The target is a Zn-binding protein involved in type VI secretion, from Aquitalea.

Target sequence: MKRLIAVDGDKTTAGGTVHASGPGLIHGKKMAYENDPVSCPACGSTGQIICVGERHRLLSHGKRIALQDDECNCRCQPKPRLVVVGHANAHG

Starting nanobody, numbered sequentially like the target: QVQLVESGGGLAKPGGSLRLSCVATGTIHAILAMGWYRQAPGKDRELVAEILSDGTTNYADSVKGRFTISRDDAKNAVYLQMSDLKSEDTAVYYCNIEAIIFEEGLFAVDEYWGQGTRVTVSS

The predicted pose of the binder on its target:
Amino acid sequence: MKRLIAVDGDKTTAGGTVHASGPGLIHGKKMAYENDPVSCPACGSTGQIICVGERHRLLSHGKRIALQDDECNCRCQPKPRLVVVGHANAHG
Amino acid sequence: QVQLVESGGGLAKPGGSLRLSCVATGTIHAILAMGWYRQAPGKDRELVAEILSDGTTNYADSVKGRFTISRDDAKNAVYLQMSDLKSEDTAVYYCNIEAIIFEEGLFAVDEYWGQGTRVTVSS
């Protein structure tokens, strides 16, 4: 199943924002990784990305890369999911 | 479009050896993981061996010490050297890769499977 790669500035279903660490880059944007911080205005907390599903194989620089529909472990219940928006205008 | 081309299967006697090869072609940004799965008649598909982008390898307990996985990133290829073959190794072997692709302005991870190559080990 194809899943979009999360990058710096991507959102959550609760309006949160991913603050990607790198070190990987795509189109000059930092790739997001497991445990990267996510600010969440809905609950007022900073959460971390939780990688969901079996994908121990998706490593870059020894860390699992974050994908669309991964979870944000903040105070929100249910946990928000990542929504990839960083590539919306890739037309040339 | 990514395509996988498998080769190297066939008939072997117990104690024999085979070398499976799988080459990925198409538009691939990076390969994160490569591996081999197998499915014997009447059984669930199982992981045989995998090799990750950082070189980490994992093997099923039943093949440790007998099989060796390797990859050649310049060729987008993965190999399975099978030694000391046993009748229990009889199965269809499937190449699997997980890769970063670029489609319609987006980067994504997707998974690709080969068609399978049959390995038969019989006395």
């Amino acid at each position: 199943m194809k899943r979009l790669i999360a990058v710096d500035g991507d959102k959550t279903t609760a309006g949160g924002t991913v603050h990607a660490s790198g070190p990987g880059l795509i189109h000059g944007k930092k790739m997001a990784y497991e445990n990267d911080p996510v600010s969440c205005p809905a609950c007022g907390s900073t959460g971390q990305i939780i990688c969901v599903g079996e994908r121990h194989r998706l490593l870059s620089h020894g860390k699992r890369i974050a994908l669309q529909d991964d979870e944000c472990n903040c105070r929100c219940q249910p946990k928000p999911r990542l929504v990839v928006v960083g590539h919306a205008n890739a037309h040339g | 479009q990514v395509q996988l081309v498998e080769s190297g299967g066939g008939l072997a006697k117990p104690g024999g050896s085979l070398r499976l090869s799988c080459v990925a072609t198409g538009t691939i940004h990076a390969i994160l993981a490569m591996g081999w799965y197998r499915q014997a008649p009447g059984k669930d598909r199982e992981l045989v061996a995998e090799i990750l982008s950082d070189g980490t390898t994992n093997y099923a307990d039943s093949v440790k010490g007998r099989f060796t996985i390797s990859r050649d990133d310049a060729k987008n290829a993965v190999y399975l050297q099978m030694s000391d073959l046993k009748s229990e190794d009889t199965a269809v072997y499937y190449c699997n890769i997980e890769a970063i692709i670029f489609e319609e302005g987006l980067f994504a991870v997707d998974e690709y499977w080969g068609q399978g190559t049959r390995v038969t080990v019989s006395s």

All structures and binding effects described here were computed, and only experiments could confirm them.

## Variant 1

A33L+L106F+V109D was predicted to bind worse than the starting nanobody, which remained the incumbent. The complex could not be modelled reliably. In CDR1, Ala33 had rested against the target's Arg57. In CDR3, Leu106 had met the target's Leu4 and His87, while Val109 had lain against its Ile5, Leu58 and Leu67. Burying aspartate among those hydrophobic residues was plausibly costly, though the other mutations may have contributed.

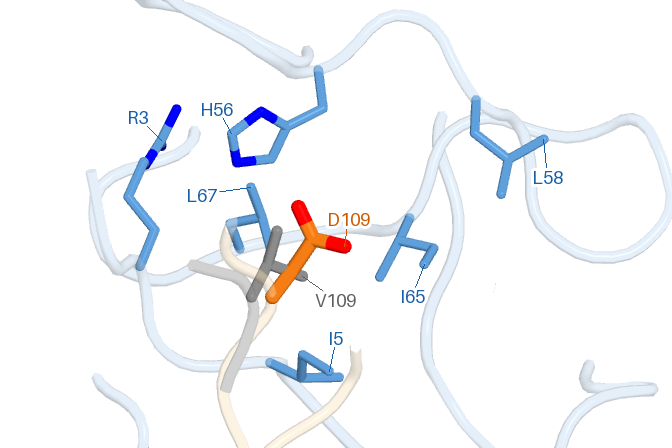
V109D near the target's Ile5, Leu58 and Leu67, with the old side chain gray, the new one orange and target residues blue. Each close-up shows one of several predicted models, with close polar atoms joined by dashes; only those that persist from model to model count as bonds in the text.

## Variant 2

H29S+V109I came out far behind in the prediction. His29, in CDR1, had only grazed the target's Ile26, and isoleucine preserved the hydrophobic character of position 109. Neither mutation looked disruptive, but no dependable binding geometry emerged, so contacts could not explain the loss.

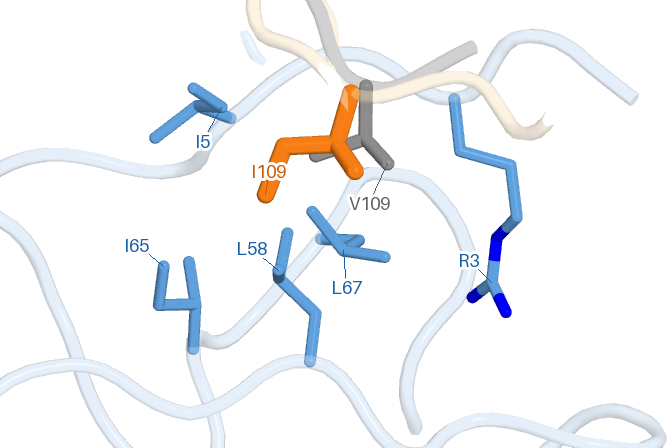
V109I with the target's Arg3, Ile5, Leu58, Ile65 and Leu67.

## Variant 3

F107L+V109I also underperformed badly in silico, leaving the nanobody's placement uncertain. Phe107, in CDR3, had lain against the target's Ile26 and His27 and formed a backbone hydrogen bond with its Ile5. Leucine removed the aromatic ring, but its effect could not be separated from that of Ile109.

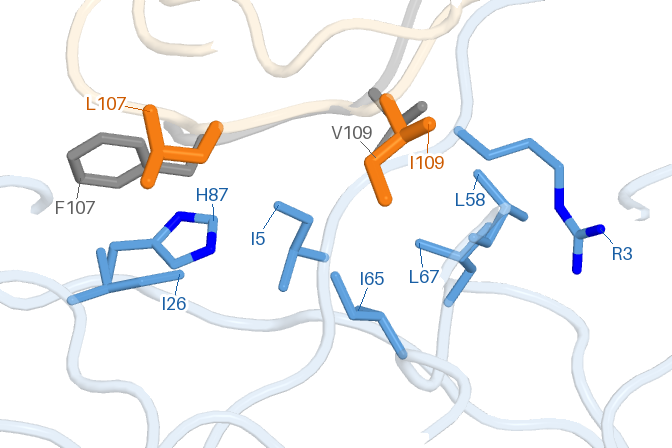
F107L and V109I among the target's Ile5, Ile26, Leu58 and Leu67.

## Variant 4

L32F+L52V brought a predicted loss. In CDR1, Phe32 reached the same target residues as leucine had, Leu58 and Ile65. In CDR2, Val52 gave up leucine's contacts with the target's Arg57 and Leu59, suggesting that the shorter, beta-branched side chain could not reach them.

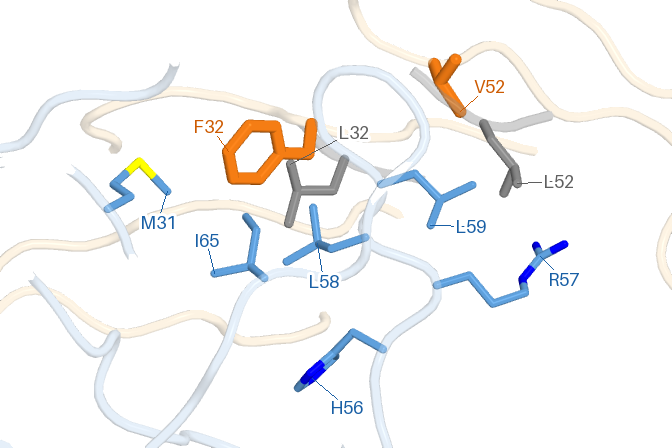
L32F and L52V beside the target's Arg57, Leu58, Leu59 and Ile65.

## Variant 5

H29S+F107L+V109I came out ahead in the prediction and became the incumbent. Ser29 hydrogen-bonded to the target's His27. Leu107 left that histidine for the target's Ile5, Lys29 and Met31, while staying against Ile26. Ile109 added the target's Ile65 to valine's contacts, and both CDR3 residues kept their backbone hydrogen bonds, to the target's Ile5 and Arg3 respectively. Nearby, the binder's Ile100 reached target Met31 and its Gly105 backbone bonded to target Lys29, although Leu106 lost target His87.

Variants 2 and 3 had each contained part of this set. With Ile109 present, Ser29 and Leu107 apparently helped only together, perhaps because both changed how the binder met the target's His27.

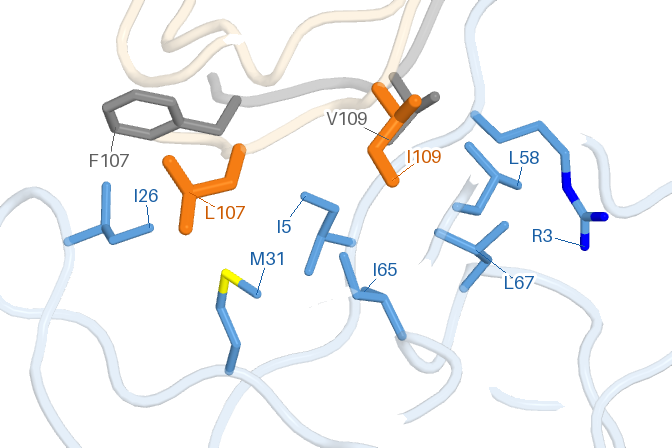
F107L and V109I with the target's Ile5, Ile26, Met31, Leu58 and Ile65.

## Variant 6

A30M+A108S outperformed the incumbent in silico and replaced it. Met30, in CDR1, brushed the target's Ile26 and Ser60, where alanine had made no lasting contact. Ser108, in CDR3, kept alanine's place against the target's Lys2 and Leu4. The binder's Glu50 and Ser53 picked up hydrogen bonds to the target's His56 and Leu59 backbone, respectively, while Ile109 lost target Ile65. The gain may have reflected better seating of CDR2, but neither mutation could be credited alone.

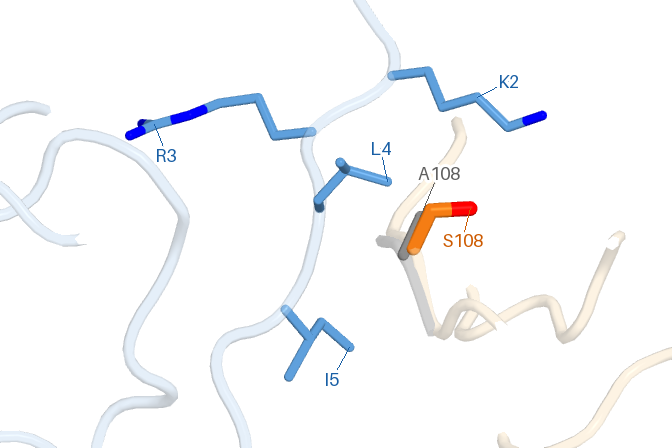
A108S beside the target's Lys2, Arg3, Leu4 and Ile5.

## Variant 7

M34G+L107A produced a large predicted loss. Ala107 retained the backbone bond to the target's Ile5 and added one to His87, but no longer reached Lys29 or Met31. Gly34 lost methionine's faint contact with the target's Arg57 and may have loosened the base of CDR1. The hydrogen bonds from the binder's Ser29 and Glu50 also disappeared. Stripping away side-chain bulk probably cost more than the few new contacts returned.

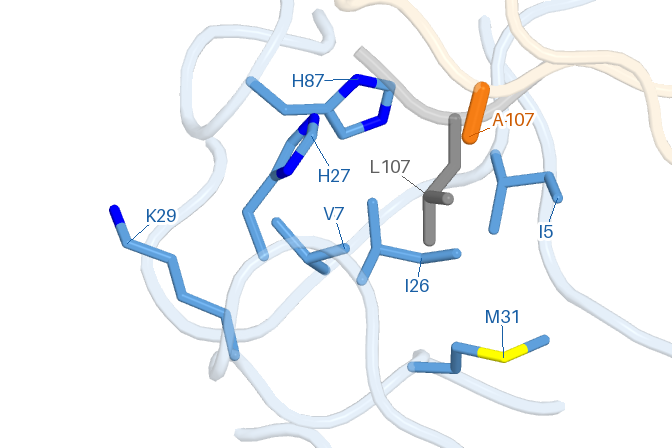
L107A facing the target's Ile5, Ile26, Lys29, Met31 and His87.

## Variant 8

S29L+D54N+L106I was predicted to bind much worse. Leu29 still touched the target's His27 but had no hydroxyl to hydrogen-bond with it. Asn54, in CDR2, lost aspartate's marginal contact with the target's Leu59, and the neighboring Ser53 lost its bond there. Ile106 kept the target's Leu4 and added Gly86, which seemingly did not offset the missing polar contacts.

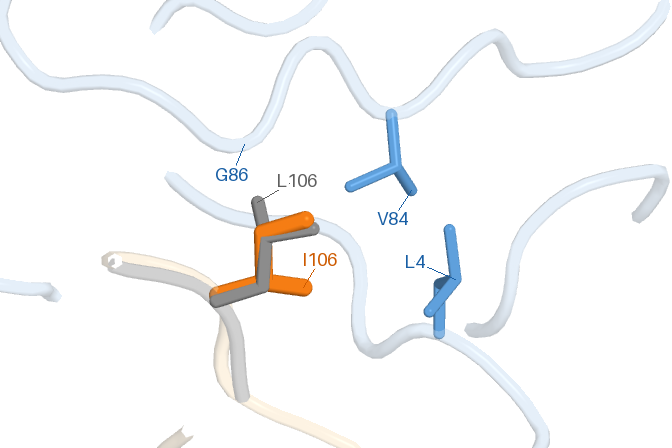
L106I near the target's Leu4, Val84 and Gly86.

## Variant 9

With D54G+L106F, the design fell far behind in the prediction. Phe106 spread from the target's Leu4 onto Val84, Val85 and Gly86. However, Gly54 made no stable contact, and the binder's Glu50, Ser53 and Glu98 lost their polar links to the target's His56, Leu59 and Arg57, respectively. Both replacements of Asp54 had now coincided with loss of the Ser53 bond, hinting that aspartate supported the CDR2 turn.

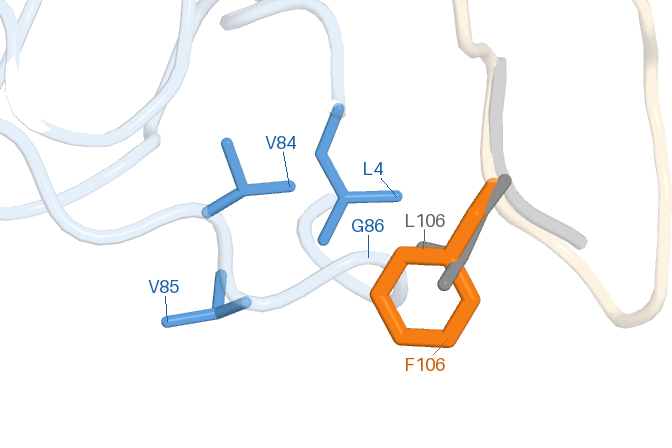
L106F with the target's Leu4, Val84, Val85 and Gly86.

## Variant 10

L107W+D110E underperformed severely in silico and yielded no trustworthy complex. Tryptophan may have been too bulky for the space leucine had filled among the target's Ile5, Ile26, Lys29 and Met31. Lengthening Asp110, a CDR3 residue beside the target's Lys2, was chemically the milder change.

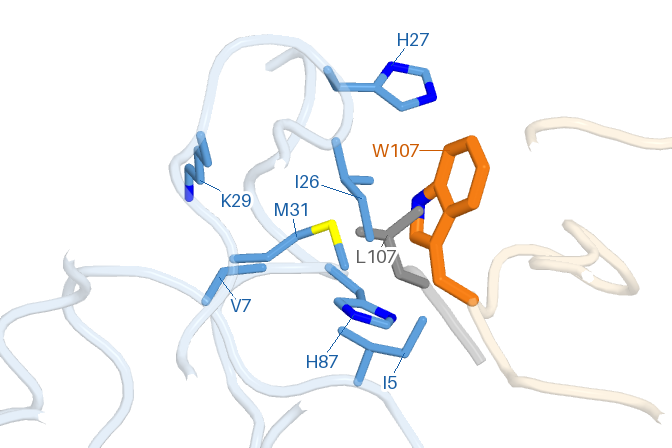
L107W near the target's Ile5, Ile26, Lys29 and Met31.

## Variant 11

A large predicted loss followed E50K+L52I. Glu50, in CDR2, had formed a salt bridge with the target's Arg57. Lysine bonded to the target's His56 backbone but put a positive charge near that arginine, a likely source of repulsion. Ile52 lost leucine's contacts with both target residues, echoing the other beta-branched replacement, valine. The binder's Ala33, Ser53 and Glu98 also lost contacts along this stretch.

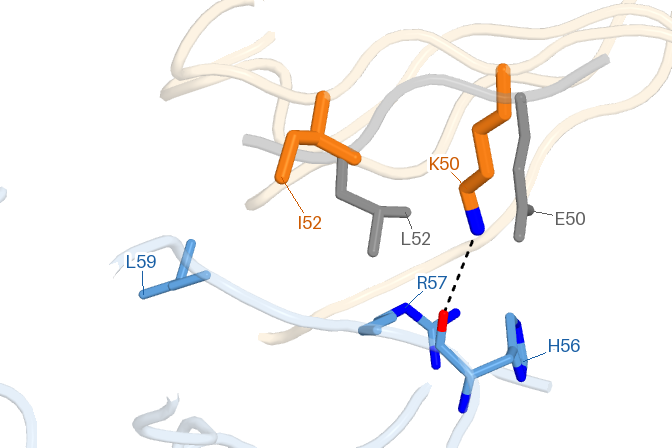
E50K and L52I facing the target's His56, Arg57 and Leu59.

## Variant 12

E98D+D110E was predicted to bind better and became the new incumbent. Asp98, in CDR3, preserved the salt bridge to the target's Arg57 and the contact with Leu58. Glu110 added a salt bridge to the target's Lys2, presumably through its longer reach. Meanwhile, the binder's Ile109 lost target Leu67, and its Glu111 lost a salt bridge to Arg57. The new charge pair offered a possible explanation, although the mutations came together.

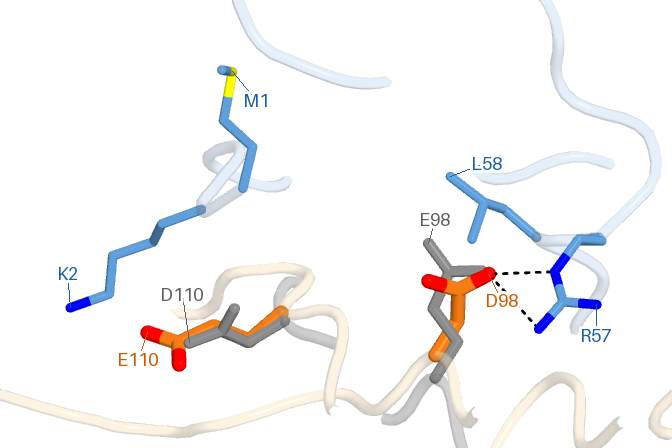
E98D and D110E with the target's Met1, Lys2, Arg57 and Leu58.

## Variant 13

E103S+E110D finished level in the prediction, so the incumbent stayed. Both CDR3 positions lost their salt bridges to the target's Lys2, though Asp110 still touched it. These charge pairs therefore seemed dispensable, which cautioned against crediting the preceding gain to Glu110 alone.

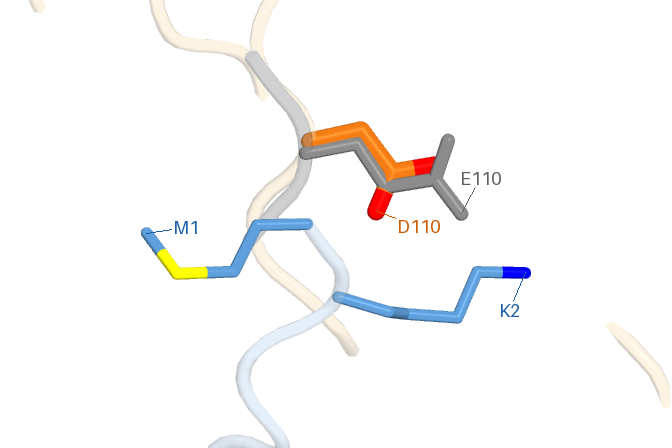
E110D beside the target's Met1 and Lys2.

## Variant 14

L32I+I100S came out far behind in silico, without a credible docked arrangement. Leu32 had met the target's Leu58 and Ile65, while Ile100, in CDR3, had covered its Ile5, Ile26 and Met31. Small, polar serine was probably a poor match for that hydrophobic patch, and altered branching at position 32 may have added to the damage.

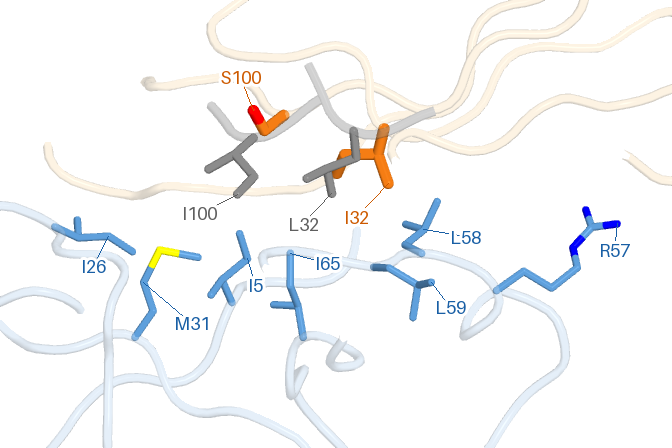
L32I and I100S near the target's Ile5, Ile26, Met31, Leu58 and Ile65.

## Variant 15

S29A+N96A was predicted to bind far worse. The alanines removed the groups through which Ser29 had hydrogen-bonded to the target's His27 and Asn96, at the base of CDR3, to its Arg57. Either bond may have helped orient the nanobody, but the modelled complex was too uncertain to tell.

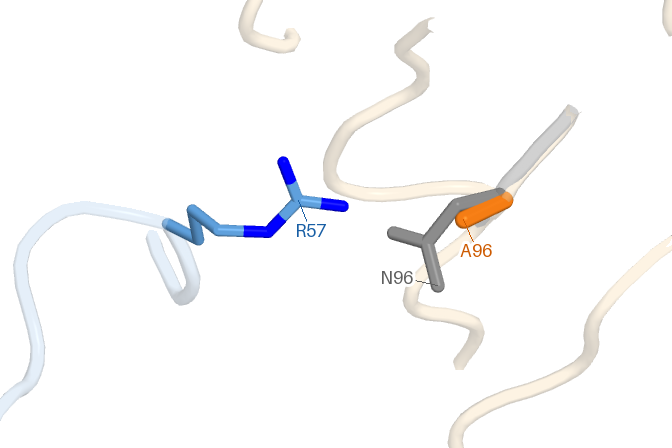
N96A, laid onto the earlier design's pose, beside the target's Arg57.

## Variant 16

D98E+E103S left predicted binding essentially unchanged and was not carried forward. Glu98 formed salt bridges with the target's Arg3 and Arg57 but left Leu58, and the binder's Glu111 regained Arg57. Ser103 again lost the target's Lys2, as did Ser108. Gains and losses may have balanced, with either acid suiting position 98.

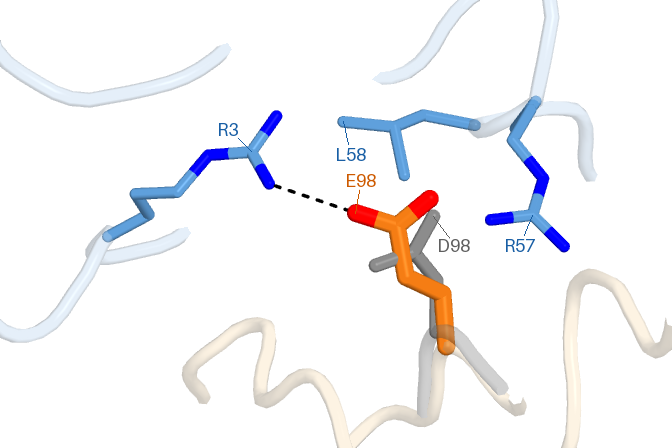
D98E with the target's Arg3, Arg57 and Leu58.

## Variant 17

L32A+L106I underperformed the incumbent in silico. Ala32 kept the target's Leu58 but fell short of Ile65, while Ile106 again added target Gly86 to Leu4. The binder's Asp98 traded target Leu58 for His56 and the Arg57 backbone, and Glu50 and Ser53 lost their hydrogen bonds. Shrinking Leu32 may have unsettled this region, though Ile106 had also appeared in an earlier loss.

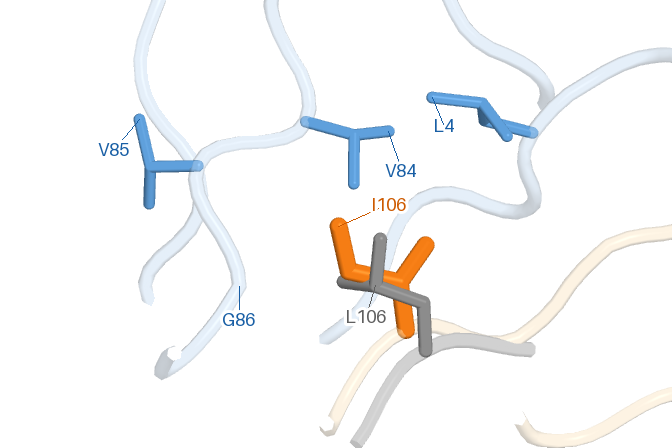
L106I beside the target's Leu4, Val84, Val85 and Gly86.

## Variant 18

S29Y+E110D led to a steep predicted loss. Tyr29 abandoned the hydrogen bond to the target's His27 and merely skimmed Leu25, and Asp110 lost its salt bridge to target Lys2. The binder's Ile100 and Leu107 both parted from target Met31, although Ile109 recovered Ile65 and Leu67. Because E110D had been tolerated in variant 13, the bulky tyrosine was the likelier cause.

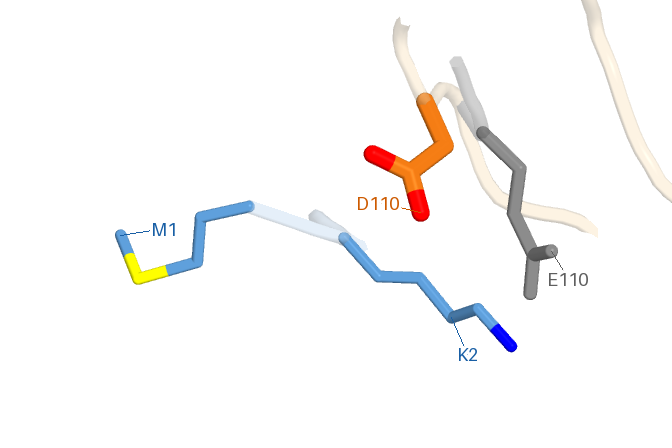
E110D with the target's Met1 and Lys2.

## Variant 19

F102R+L107F+I109F fell far behind in the prediction. Arg102, in CDR3, lost phenylalanine's contact with the target's His27. Phe107 traded the target's Lys29 and Met31 for His27 and His87, while Phe109 moved from its Ile5 and Leu58 to Arg55, Ile65 and Leu67. The nanobody shifted, forming new hydrogen bonds to the target's His56 and Ser60 but losing the contacts of Ser29 and Leu32. The larger rings may have forced this rearrangement.

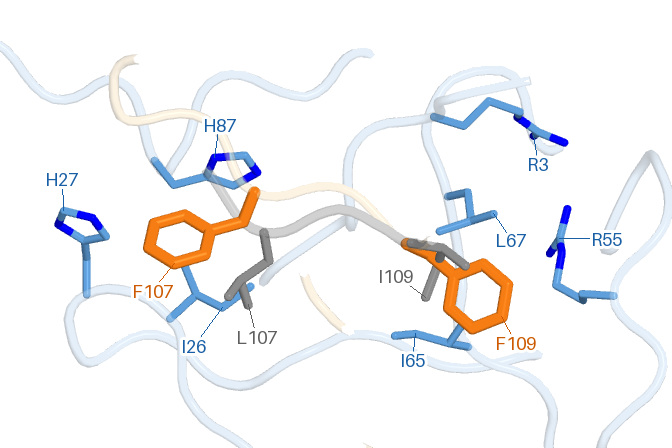
L107F and I109F among the target's Ile26, His27, Arg55, Ile65 and Leu67.

## What the predictions favored

The best design was variant 12, carrying H29S+A30M+E98D+F107L+A108S+V109I+D110E. It was predicted to bind far better than the starting nanobody, with a confidently modelled interface.

Final sequence: QVQLVESGGGLAKPGGSLRLSCVATGTISMILAMGWYRQAPGKDRELVAEILSDGTTNYADSVKGRFTISRDDAKNAVYLQMSDLKSEDTAVYYCNIDAIIFEEGLLSIEEYWGQGTRVTVSS

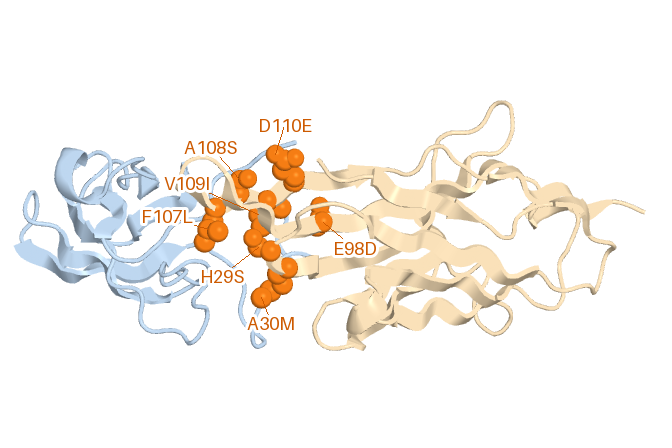
The final complex, with the target pale blue, the binder pale orange and side chains that differ from the start shown as orange spheres.

The predictions favored a CDR3 whose backbone at positions 107 and 109 paired with the target's Ile5 and Arg3. Medium-sized aliphatic side chains suited the surrounding surface: the binder's Ile100 and Leu107 against target Ile5, Ile26 and Met31, and its Leu32 and Ile109 against target Leu58. At the target's His27, the favored partners were a small hydrogen-bonding Ser29, introduced together with Leu107, and an aromatic Phe102.

The target's Arg57 was best served by the binder's Glu50, an acid at position 98 and Asn96, with Leu52 alongside and Ser53 bonding to the target's Leu59 backbone. Salt bridges to the target's Lys2 appeared optional.

Because mutations came in groups, the things to avoid remained inferences: positive charge at binder position 50, beta-branching at 52, polar or charged residues at 100 and 109, alanine or tryptophan at 107, and replacement of Ser29 or Asp54. Extra contacts from position 106 never accompanied a predicted gain.